# Mutating a minibinder against RuvC

This site poses a problem of mixed chemistry: leucine, isoleucine, methionine and tryptophan side chains lie among glutamines and charged residues, so a binder must cover greasy surface without stranding polar groups. The target was the crossover junction endodeoxyribonuclease RuvC from Chloroflexota, and the starting design was a 70-residue minibinder with three helices.

Target sequence: MRILGVDPGTVNLGYGIVNGEEEMHMVDCGAISVSSRVPMEERLRSLYDGLSQIIANHRPSEVAIEDPFIGHNVRSAFAIGRAQAIAILAAANKGLPVHYYSPTRIKQQITGYGQSDKQQVQEMVRIQLGLTELPQPSDAADALAVAICHIQQSRLNRWLTEHGSK

Starting design: QKKSFTAEEVKKEKSKYGKKEIKKLLKKLKKKDKSDKYIKEARKILEDLLKSGNYSKFFNYQYIVKSVLQ

Co-folded model of the target and the binder:
Amino acid sequence: MRILGVDPGTVNLGYGIVNGEEEMHMVDCGAISVSSRVPMEERLRSLYDGLSQIIANHRPSEVAIEDPFIGHNVRSAFAIGRAQAIAILAAANKGLPVHYYSPTRIKQQITGYGQSDKQQVQEMVRIQLGLTELPQPSDAADALAVAICHIQQSRLNRWLTEHGSK
Amino acid sequence: QKKSFTAEEVKKEKSKYGKKEIKKLLKKLKKKDKSDKYIKEARKILEDLLKSGNYSKFFNYQYIVKSVLQ
């Protein structure tokens, strides 16, 4: 399987692509950055076009997106929700299934602790993917973490089916 | 600690981390109900990794084993 992970944002949208065959391998990562001075409609168009190009170039089998809903911070949820909607639309236009993961779940899967700091998460992403340097920018490292999280969940689901369905 | 690593250093780092985690989690699994089929399978996974010496493959099973322990 090849997973596109997305860290949604309207100024910087992180993306990471991981092959999860036997061992996890990073295919690519980066961020789509759009100036906050550009009108929102043009920023969303740029995010959509950029994600559509990434999907066309790398042909992931599934998309995993960070869940934007966090406690009592409604305004942050709306800002992230716009970028998330664009990522969902880009995946849907390519017929790709979409999966969602909370920030706490991603941290817990990557480091074993839901309250890990960003540096701890990024270091474990580097180690798990066998990388010689921390992924850059930090939004790209966060998006890779989302992809890893989905690969791990997919492995658990398959294992449970193979061992629990009988 | 370095900011940049060689490919060989990364492989060793991943293997060392995997071996440490395999031993730690196997110890926890041995305290669980041995008749539980998921406990049995998780133990087998970790025991096979120890026998093979392929410790970096731990990350293929990390979430499975940790989920069984919860």
């Amino acid at each position: 399987m090849r997973i596109l992970g997305v860290d949604p944002g309207t100024v910087n949208l992180g993306y990471g692509i991981v092959n999860g065959e036997e061992e996890m391998h990073m295919v690519d990562c980066g961020a789509i950055s759009v100036s906050s001075r550009v009108p929102m409609e043009e920023r969303l168009r740029s995010l959509y076009d950029g994600l559509s190009q990434i999907i066309a170039n790398h042909r992931p089998s599934e998309v995993a997106i960070e869940d934007p809903f966090i406690g009592h911070n409604v305004r942050s949820a709306f800002a992230i929700g716009r970028a998330q909607a664009i990522a969902i639309l880009a995946a849907a236009n390519k017929g790709l299934p979409v999966h969602y993961y909370s920030p706490t779940r991603i941290k817990q899967q990557i480091t074993g602790y839901g309250q890990s700091d960003k540096q701890q998460v990024q270091e474990m992403v580097r180690i798990q993917l066998g990388l010689t340097e921390l992924p850059q920018p930090s939004d790209a490292a966060d998006a890779l973490a989302v992809a890893i999280c989905h690969i791990q969940q997919s492995r658990l689901n398959r294992w449970l089916t193979e061992h629990g369905s009988k | 600690q370095k900011k940049s690593f060689t490919a060989e250093e990364v492989k060793k780092e991943k293997s060392k981390y995997g071996k440490k985690e395999i031993k730690k989690l196997l110890k926890k699994l041995k305290k669980k109900d041995k008749s539980d089929k998921y406990i049995k399978e998780a133990r087998k996974i970790l025991e096979d990794l120890l026998k093979s010496g392929n410790y970096s493959k731990f990350f293929n099973y990390q979430y499975i084993v940790k989920s069984v322990l919860q």

All structures and outcomes here came from computational prediction, and none was measured. Each trial mutated the current lead, the best binder design up to that point.

## Trial 1

Helix 2 received K to T at position 37 and E to L at position 41. K37 had hydrogen-bonded to the backbone of target H163, while E41 lay against target W159 and H163 and hydrogen-bonded to the latter. The pair was predicted to be strongly unfavorable for binding. The variant could not be placed reliably, so neither mutation could be singled out.

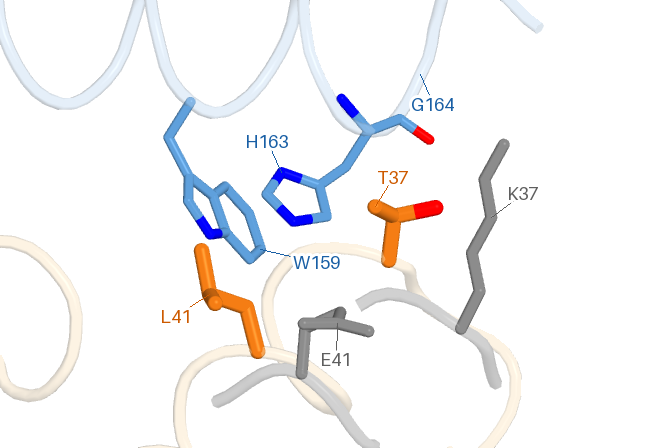
Binder E41L and K37T overlaid on the earlier pose near target W159, H163 and G164, with old side chains gray, new ones orange and target residues blue. Only one of the repeated predictions is pictured each time, with dashes for its possible hydrogen bonds; a bond that most other predictions lack is treated as absent in the text.

## Trial 2

N to D at position 60 changed a helix 3 amide that had hydrogen-bonded to the backbone of target E22 and touched target R155. The variant was predicted to bind less avidly than the current lead. D60 formed a salt bridge with R155 but lost the E22 bond. A carboxylate cannot replace an amide as a hydrogen donor, and the acidic target residues E22 and E23 may have repelled it.

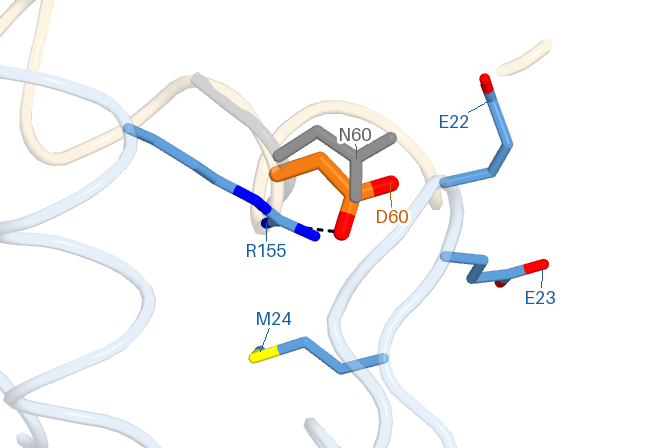
Binder N60D near target E22, E23, M24 and R155.

## Trial 3

Y to E at position 38 replaced a helix 2 ring that had rested on target W159, L160 and H163. Relative to the current lead, predicted binding persisted essentially unchanged, and the mutation was not kept. E38 touched only W159, suggesting that the ring's other contacts contributed little.

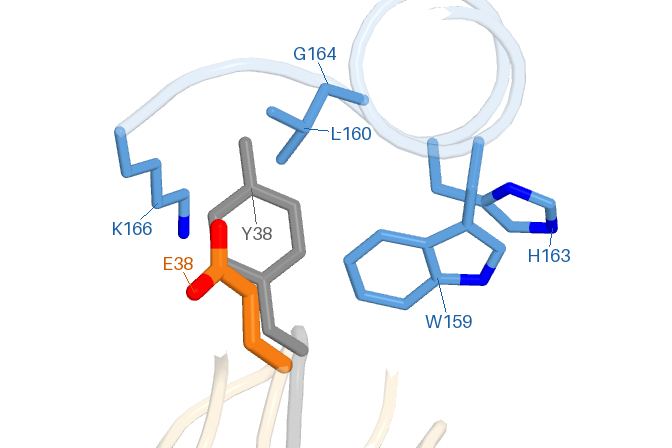
Binder Y38E near target W159, L160 and H163.

## Trial 4

F to M at position 5 accompanied N to D at position 60. F5, in the binder's N-terminal loop, had touched target R126 and T132, sharing a backbone hydrogen bond with T132; N60 had contacted target E22 and R155. The pair was predicted to be strongly unfavorable for binding. The binder shifted, M5 bonded to the backbone of target G130 instead, and D60 had no lasting contact. The drop exceeded that for D60 alone, implicating methionine, at least in this combination.

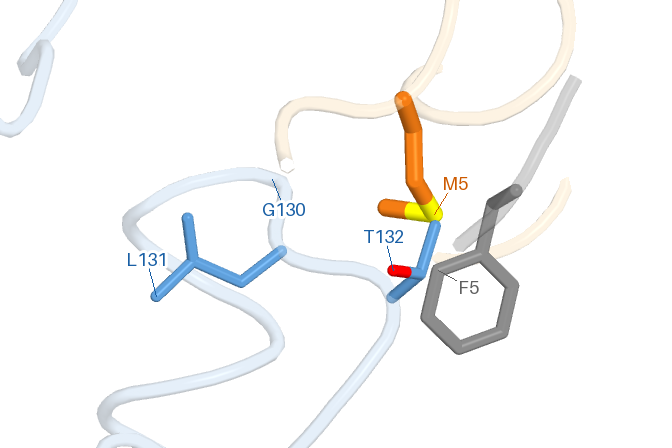
Binder F5M near target G130, L131 and T132, with the old binder overlaid on the new pose.

## Trial 5

V to N at position 10 altered a helix 1 residue that had sat against target G130, L131 and T132. The variant was expected to bind far less avidly than the current lead. N10 reached only G130, hydrogen-bonding to its backbone, and binder F5 lost its contact with target R126 and its bond to T132. A compact nonpolar side chain probably seated this target loop better.

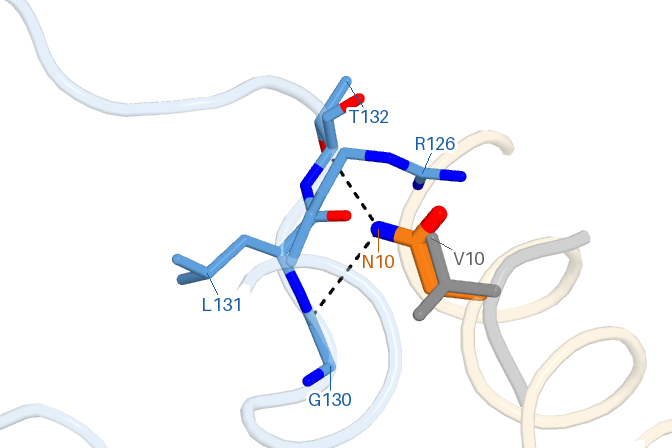
Binder V10N near target R126, G130, L131 and T132.

## Trial 6

T to Q at position 6 changed a loop residue that had only grazed target T132. Relative to the current lead, predicted binding deteriorated sharply. Q6 was equally peripheral, but binder F5 lost its hold on target R126 and T132. Threonine may have shaped the loop, perhaps by capping helix 1.

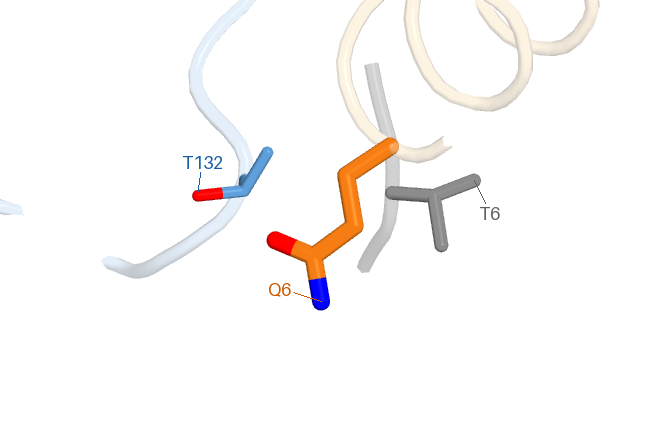
Binder T6Q beside target T132.

## Trial 7

E to P at position 13 came with V to R at position 68. E13, in helix 1, had formed a salt bridge with target R126, touched target I127 and sat near the like-charged target E123. V68, in helix 3, had touched target W159. The pair was computed to be strongly unfavorable for binding. No dependable pose emerged; a distorted helix and a lost nonpolar contact were both plausible causes.

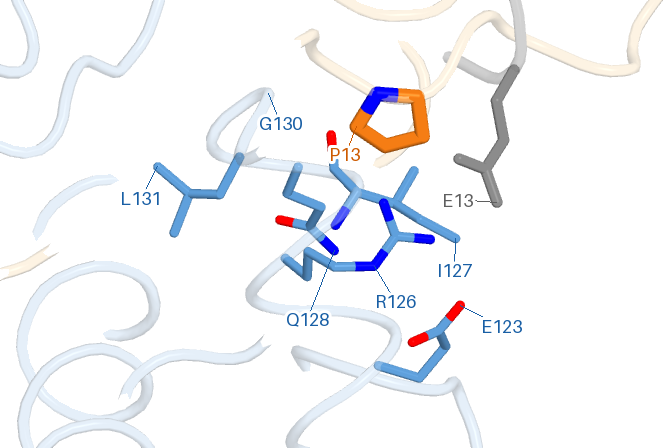
Binder E13P overlaid on the earlier pose near target E123, R126 and I127.

## Trial 8

E to P at position 13 was tried alone, again replacing the partner of target R126. The variant was predicted to bind far less avidly than the current lead. The binder moved, P13 made no stable contact, and binder F5 lost its bond to target T132. Proline lacks a backbone amide hydrogen and probably disturbed helix 1.

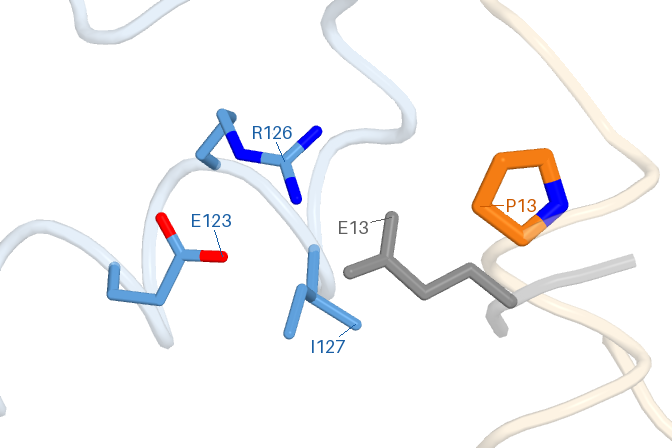
Binder E13P near target E123, R126 and I127.

## Trial 9

V to A at position 68 shortened a side chain that had leaned on target W159. Relative to the current lead, modelled binding deteriorated greatly. The binder's placement became uncertain, so contacts could not explain the result, though alanine may have been too small to cover the indole ring.

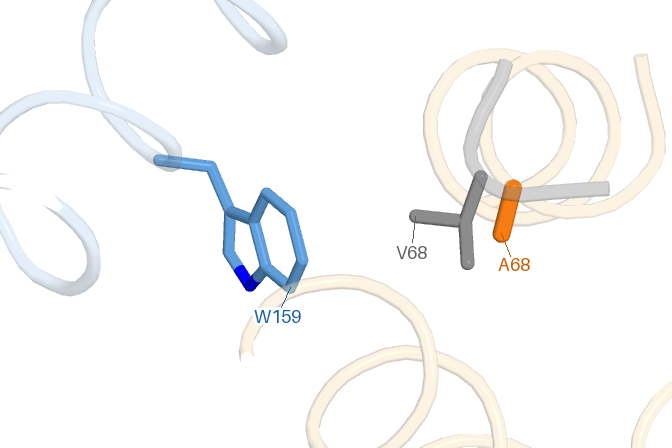
Binder V68A overlaid on the earlier pose beside target W159.

## Trial 10

E to W at position 13 was paired with F to H at position 59. E13 had contacted target R126 and I127; F59, in helix 3, had touched target Q128 and made a backbone hydrogen bond to target Q152. The pair was predicted to be strongly unfavorable for binding. Without a trustworthy pose, added bulk at 13 could not be separated from added polarity at 59.

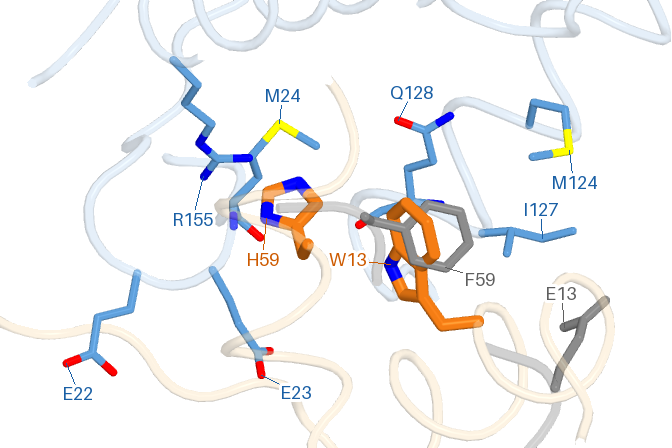
Binder F59H and E13W overlaid on the earlier pose near target M124, I127 and Q128.

## Trial 11

V to S at position 10 and F to E at position 59 replaced nonpolar side chains facing the target's G130 to T132 loop and Q128, respectively. The variant was expected to bind far less avidly than the current lead. It had no well-defined position on the target. Lost hydrophobic burial at either site was a possible cause.

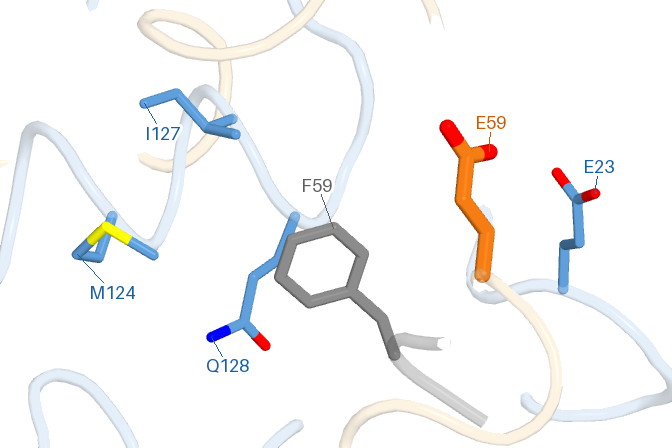
Binder F59E overlaid on the earlier pose near target E23, M124, I127 and Q128.

## Trial 12

Helix 3 received N to E at position 60 and I to M at position 64. N60 had bonded to target E22, and I64 had touched target R155, L156 and W159. Relative to the current lead, predicted binding deteriorated. E60 lost the hydrogen bond and sat near the negative charge of target E23, while M64 no longer touched R155. This echoed the result for D60, although either mutation could have contributed.

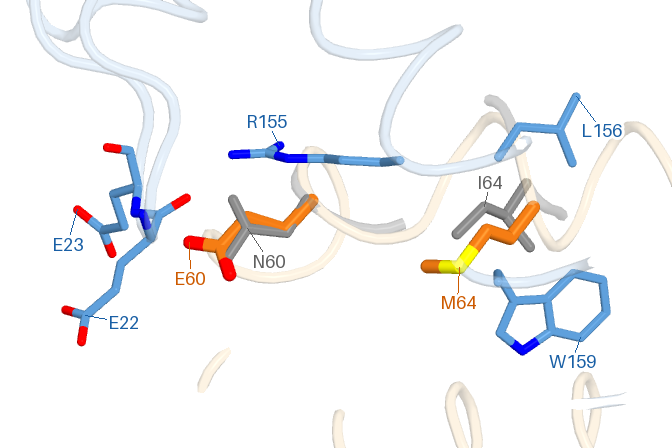
Binder N60E and I64M near target E22, E23, R155, L156 and W159.

## Trial 13

F to Y at position 5 added a hydroxyl to the ring that had touched target R126 and T132. The mutation was predicted to be favorable for binding, and the variant became the current lead. Y5 kept both contacts and the backbone bond to T132, so the contacts did not explain the gain.

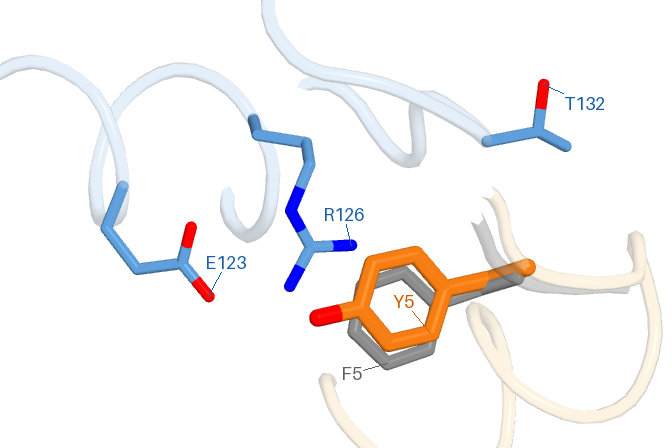
Binder F5Y near target E123, R126 and T132.

## Trial 14

F to W at position 59 and N to Q at position 60 enlarged adjacent residues. F59 had contacted target Q128 and Q152, and N60 target E22 and R155. The variant was predicted to bind less avidly than the current lead. W59 additionally reached target M124 and R155, and Q60 kept the E22 bond. These contacts offered no clear explanation, though the longer amide may have fitted awkwardly.

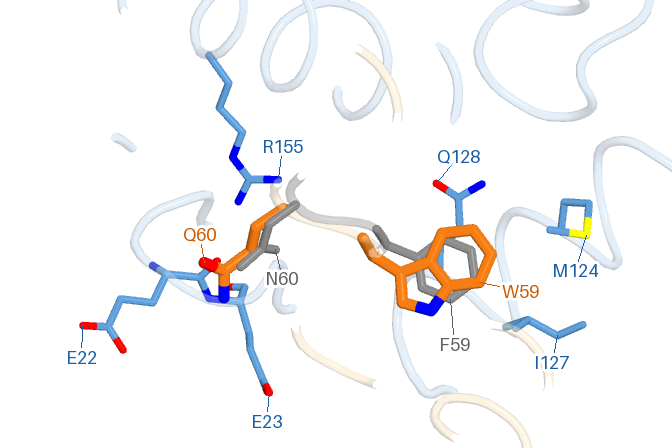
Binder F59W and N60Q near target E22, M124, Q128 and R155.

## Trial 15

E to Q at position 13 came with S to T at position 56. E13 had paired with target R126, while S56, in helix 3, had only brushed target E23. Relative to the current lead, predicted binding stayed about the same, and neither mutation was kept. Q13 hydrogen-bonded to R126 and T56 to E23, possibly offsetting the lost salt bridge.

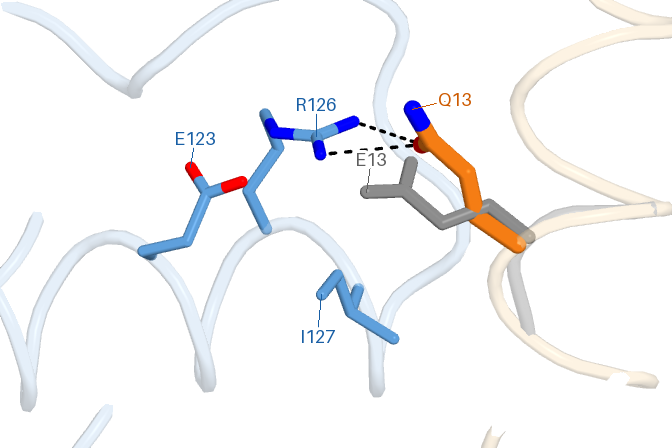
Binder E13Q near target E123, R126 and I127.

## Trial 16

Helix 3 received F to W at position 59 and Q to W at position 62. F59 had rested on target Q128, while Q62 had scarcely reached target I110 and Q128. The pair was predicted to be favorable for binding, and both joined Y5 in the current lead.

W59 covered target M124, I127 and Q128 and kept the backbone bond to target Q152. W62 lay against target T111 and M124 and hydrogen-bonded to the backbone of target Q109. Indole offers a broad nonpolar face and a hydrogen donor, which probably suited this mixed surface, but neither mutation was tested alone. Elsewhere, binder K3 gained a salt bridge with target E133, and binder Y5 gained contact with target L131 while losing target R126 and its bond to target T132.

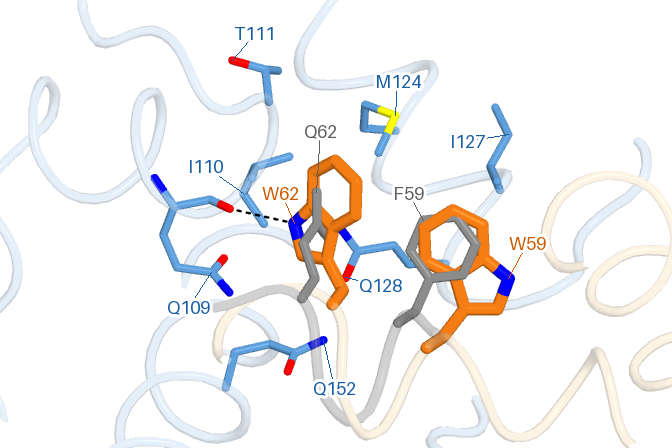
Binder F59W and Q62W near target Q109, T111, M124, I127 and Q128.

## Trial 17

E to A at position 41 trimmed a residue that had touched target W159 and hydrogen-bonded to target H163. The variant was expected to bind less avidly than the current lead. A41 kept W159 but lost H163, and the binder's N-terminal contacts reverted to their earlier arrangement. Glutamate's reach and polarity probably mattered, consistent with the leucine variant in trial 1.

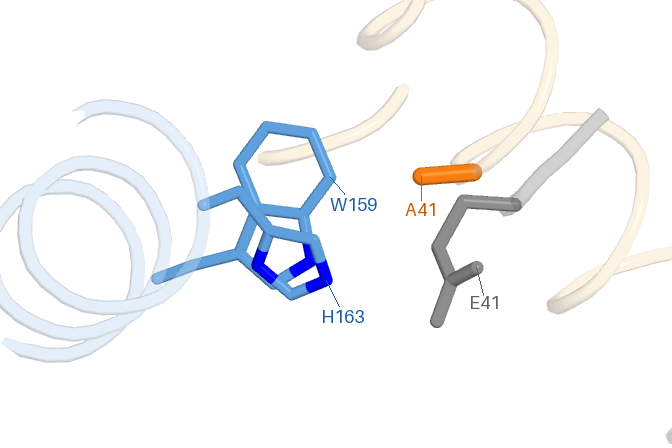
Binder E41A near target W159 and H163.

## Trial 18

K to P at position 34 changed a loop residue with no persistent target contact. Relative to the current lead, predicted binding was essentially unchanged, and the mutation was dropped. P34 also stayed clear of the target, and this loop apparently accommodated proline.

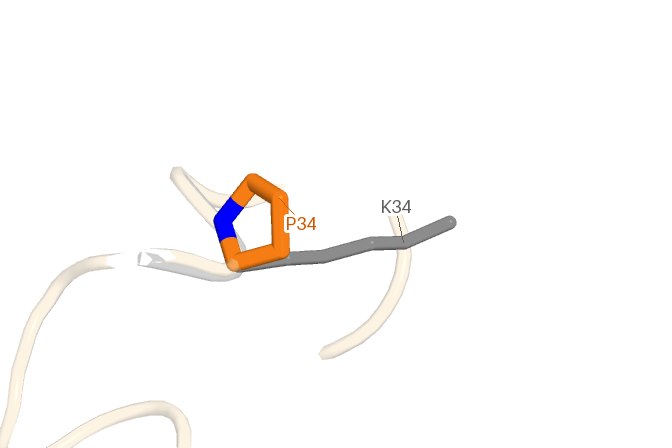
Binder K34P, with no target residue close enough to draw.

## Trial 19

E to Q at position 13 neutralized a residue that had paired with target R126 and touched target G130. The mutation was predicted to be neutral for binding and was not kept. Q13 touched target G130 and T132, suggesting again that the salt bridge was dispensable.

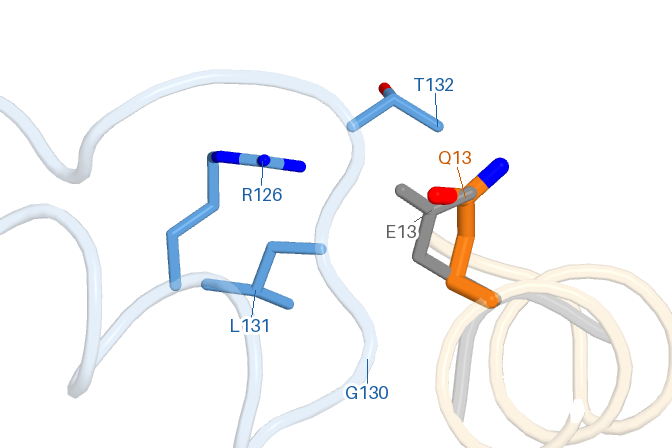
Binder E13Q near target R126, G130, L131 and T132.

## The final design

The best design came from trial 16 and carried F to Y at position 5, F to W at position 59 and Q to W at position 62. It was predicted to bind better than the starting design, with a confidently modelled interface.

Final sequence: QKKSYTAEEVKKEKSKYGKKEIKKLLKKLKKKDKSDKYIKEARKILEDLLKSGNYSKFWNYWYIVKSVLQ

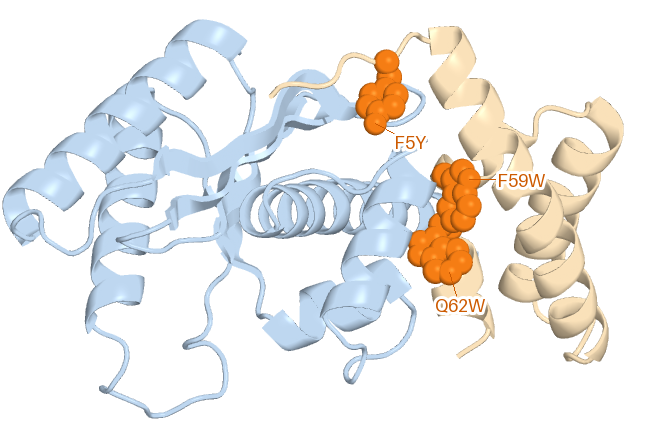
The final complex, with the target pale blue, the binder pale orange and side chains that differ from the start as orange spheres.

## What this target wants from a binder

The predictions favor an interface centered on binder helix 3. Tryptophans at 59 and 62 together cover the surface around target M124, while binder Y63, I64 and S67 surround target L156. Position 68 favors valine over alanine against target W159. Position 60 favors asparagine, a short neutral amide that bonds to the backbone of target E22.

On the flanks, the predictions favor tyrosine at binder position 5, threonine at 6 and a compact nonpolar valine at 10 beside the target's G130 to T132 loop, with glutamate at 41 reaching target H163. They tolerate glutamine at 13, proline at 34 and glutamate at 38.

They argue against proline within helix 1, polar replacements at 10, glutamine at 6, acidic side chains at 60, and trimming 41 or 68 to alanine. Polar residues at 59 also look risky, although they appeared only alongside other mutations.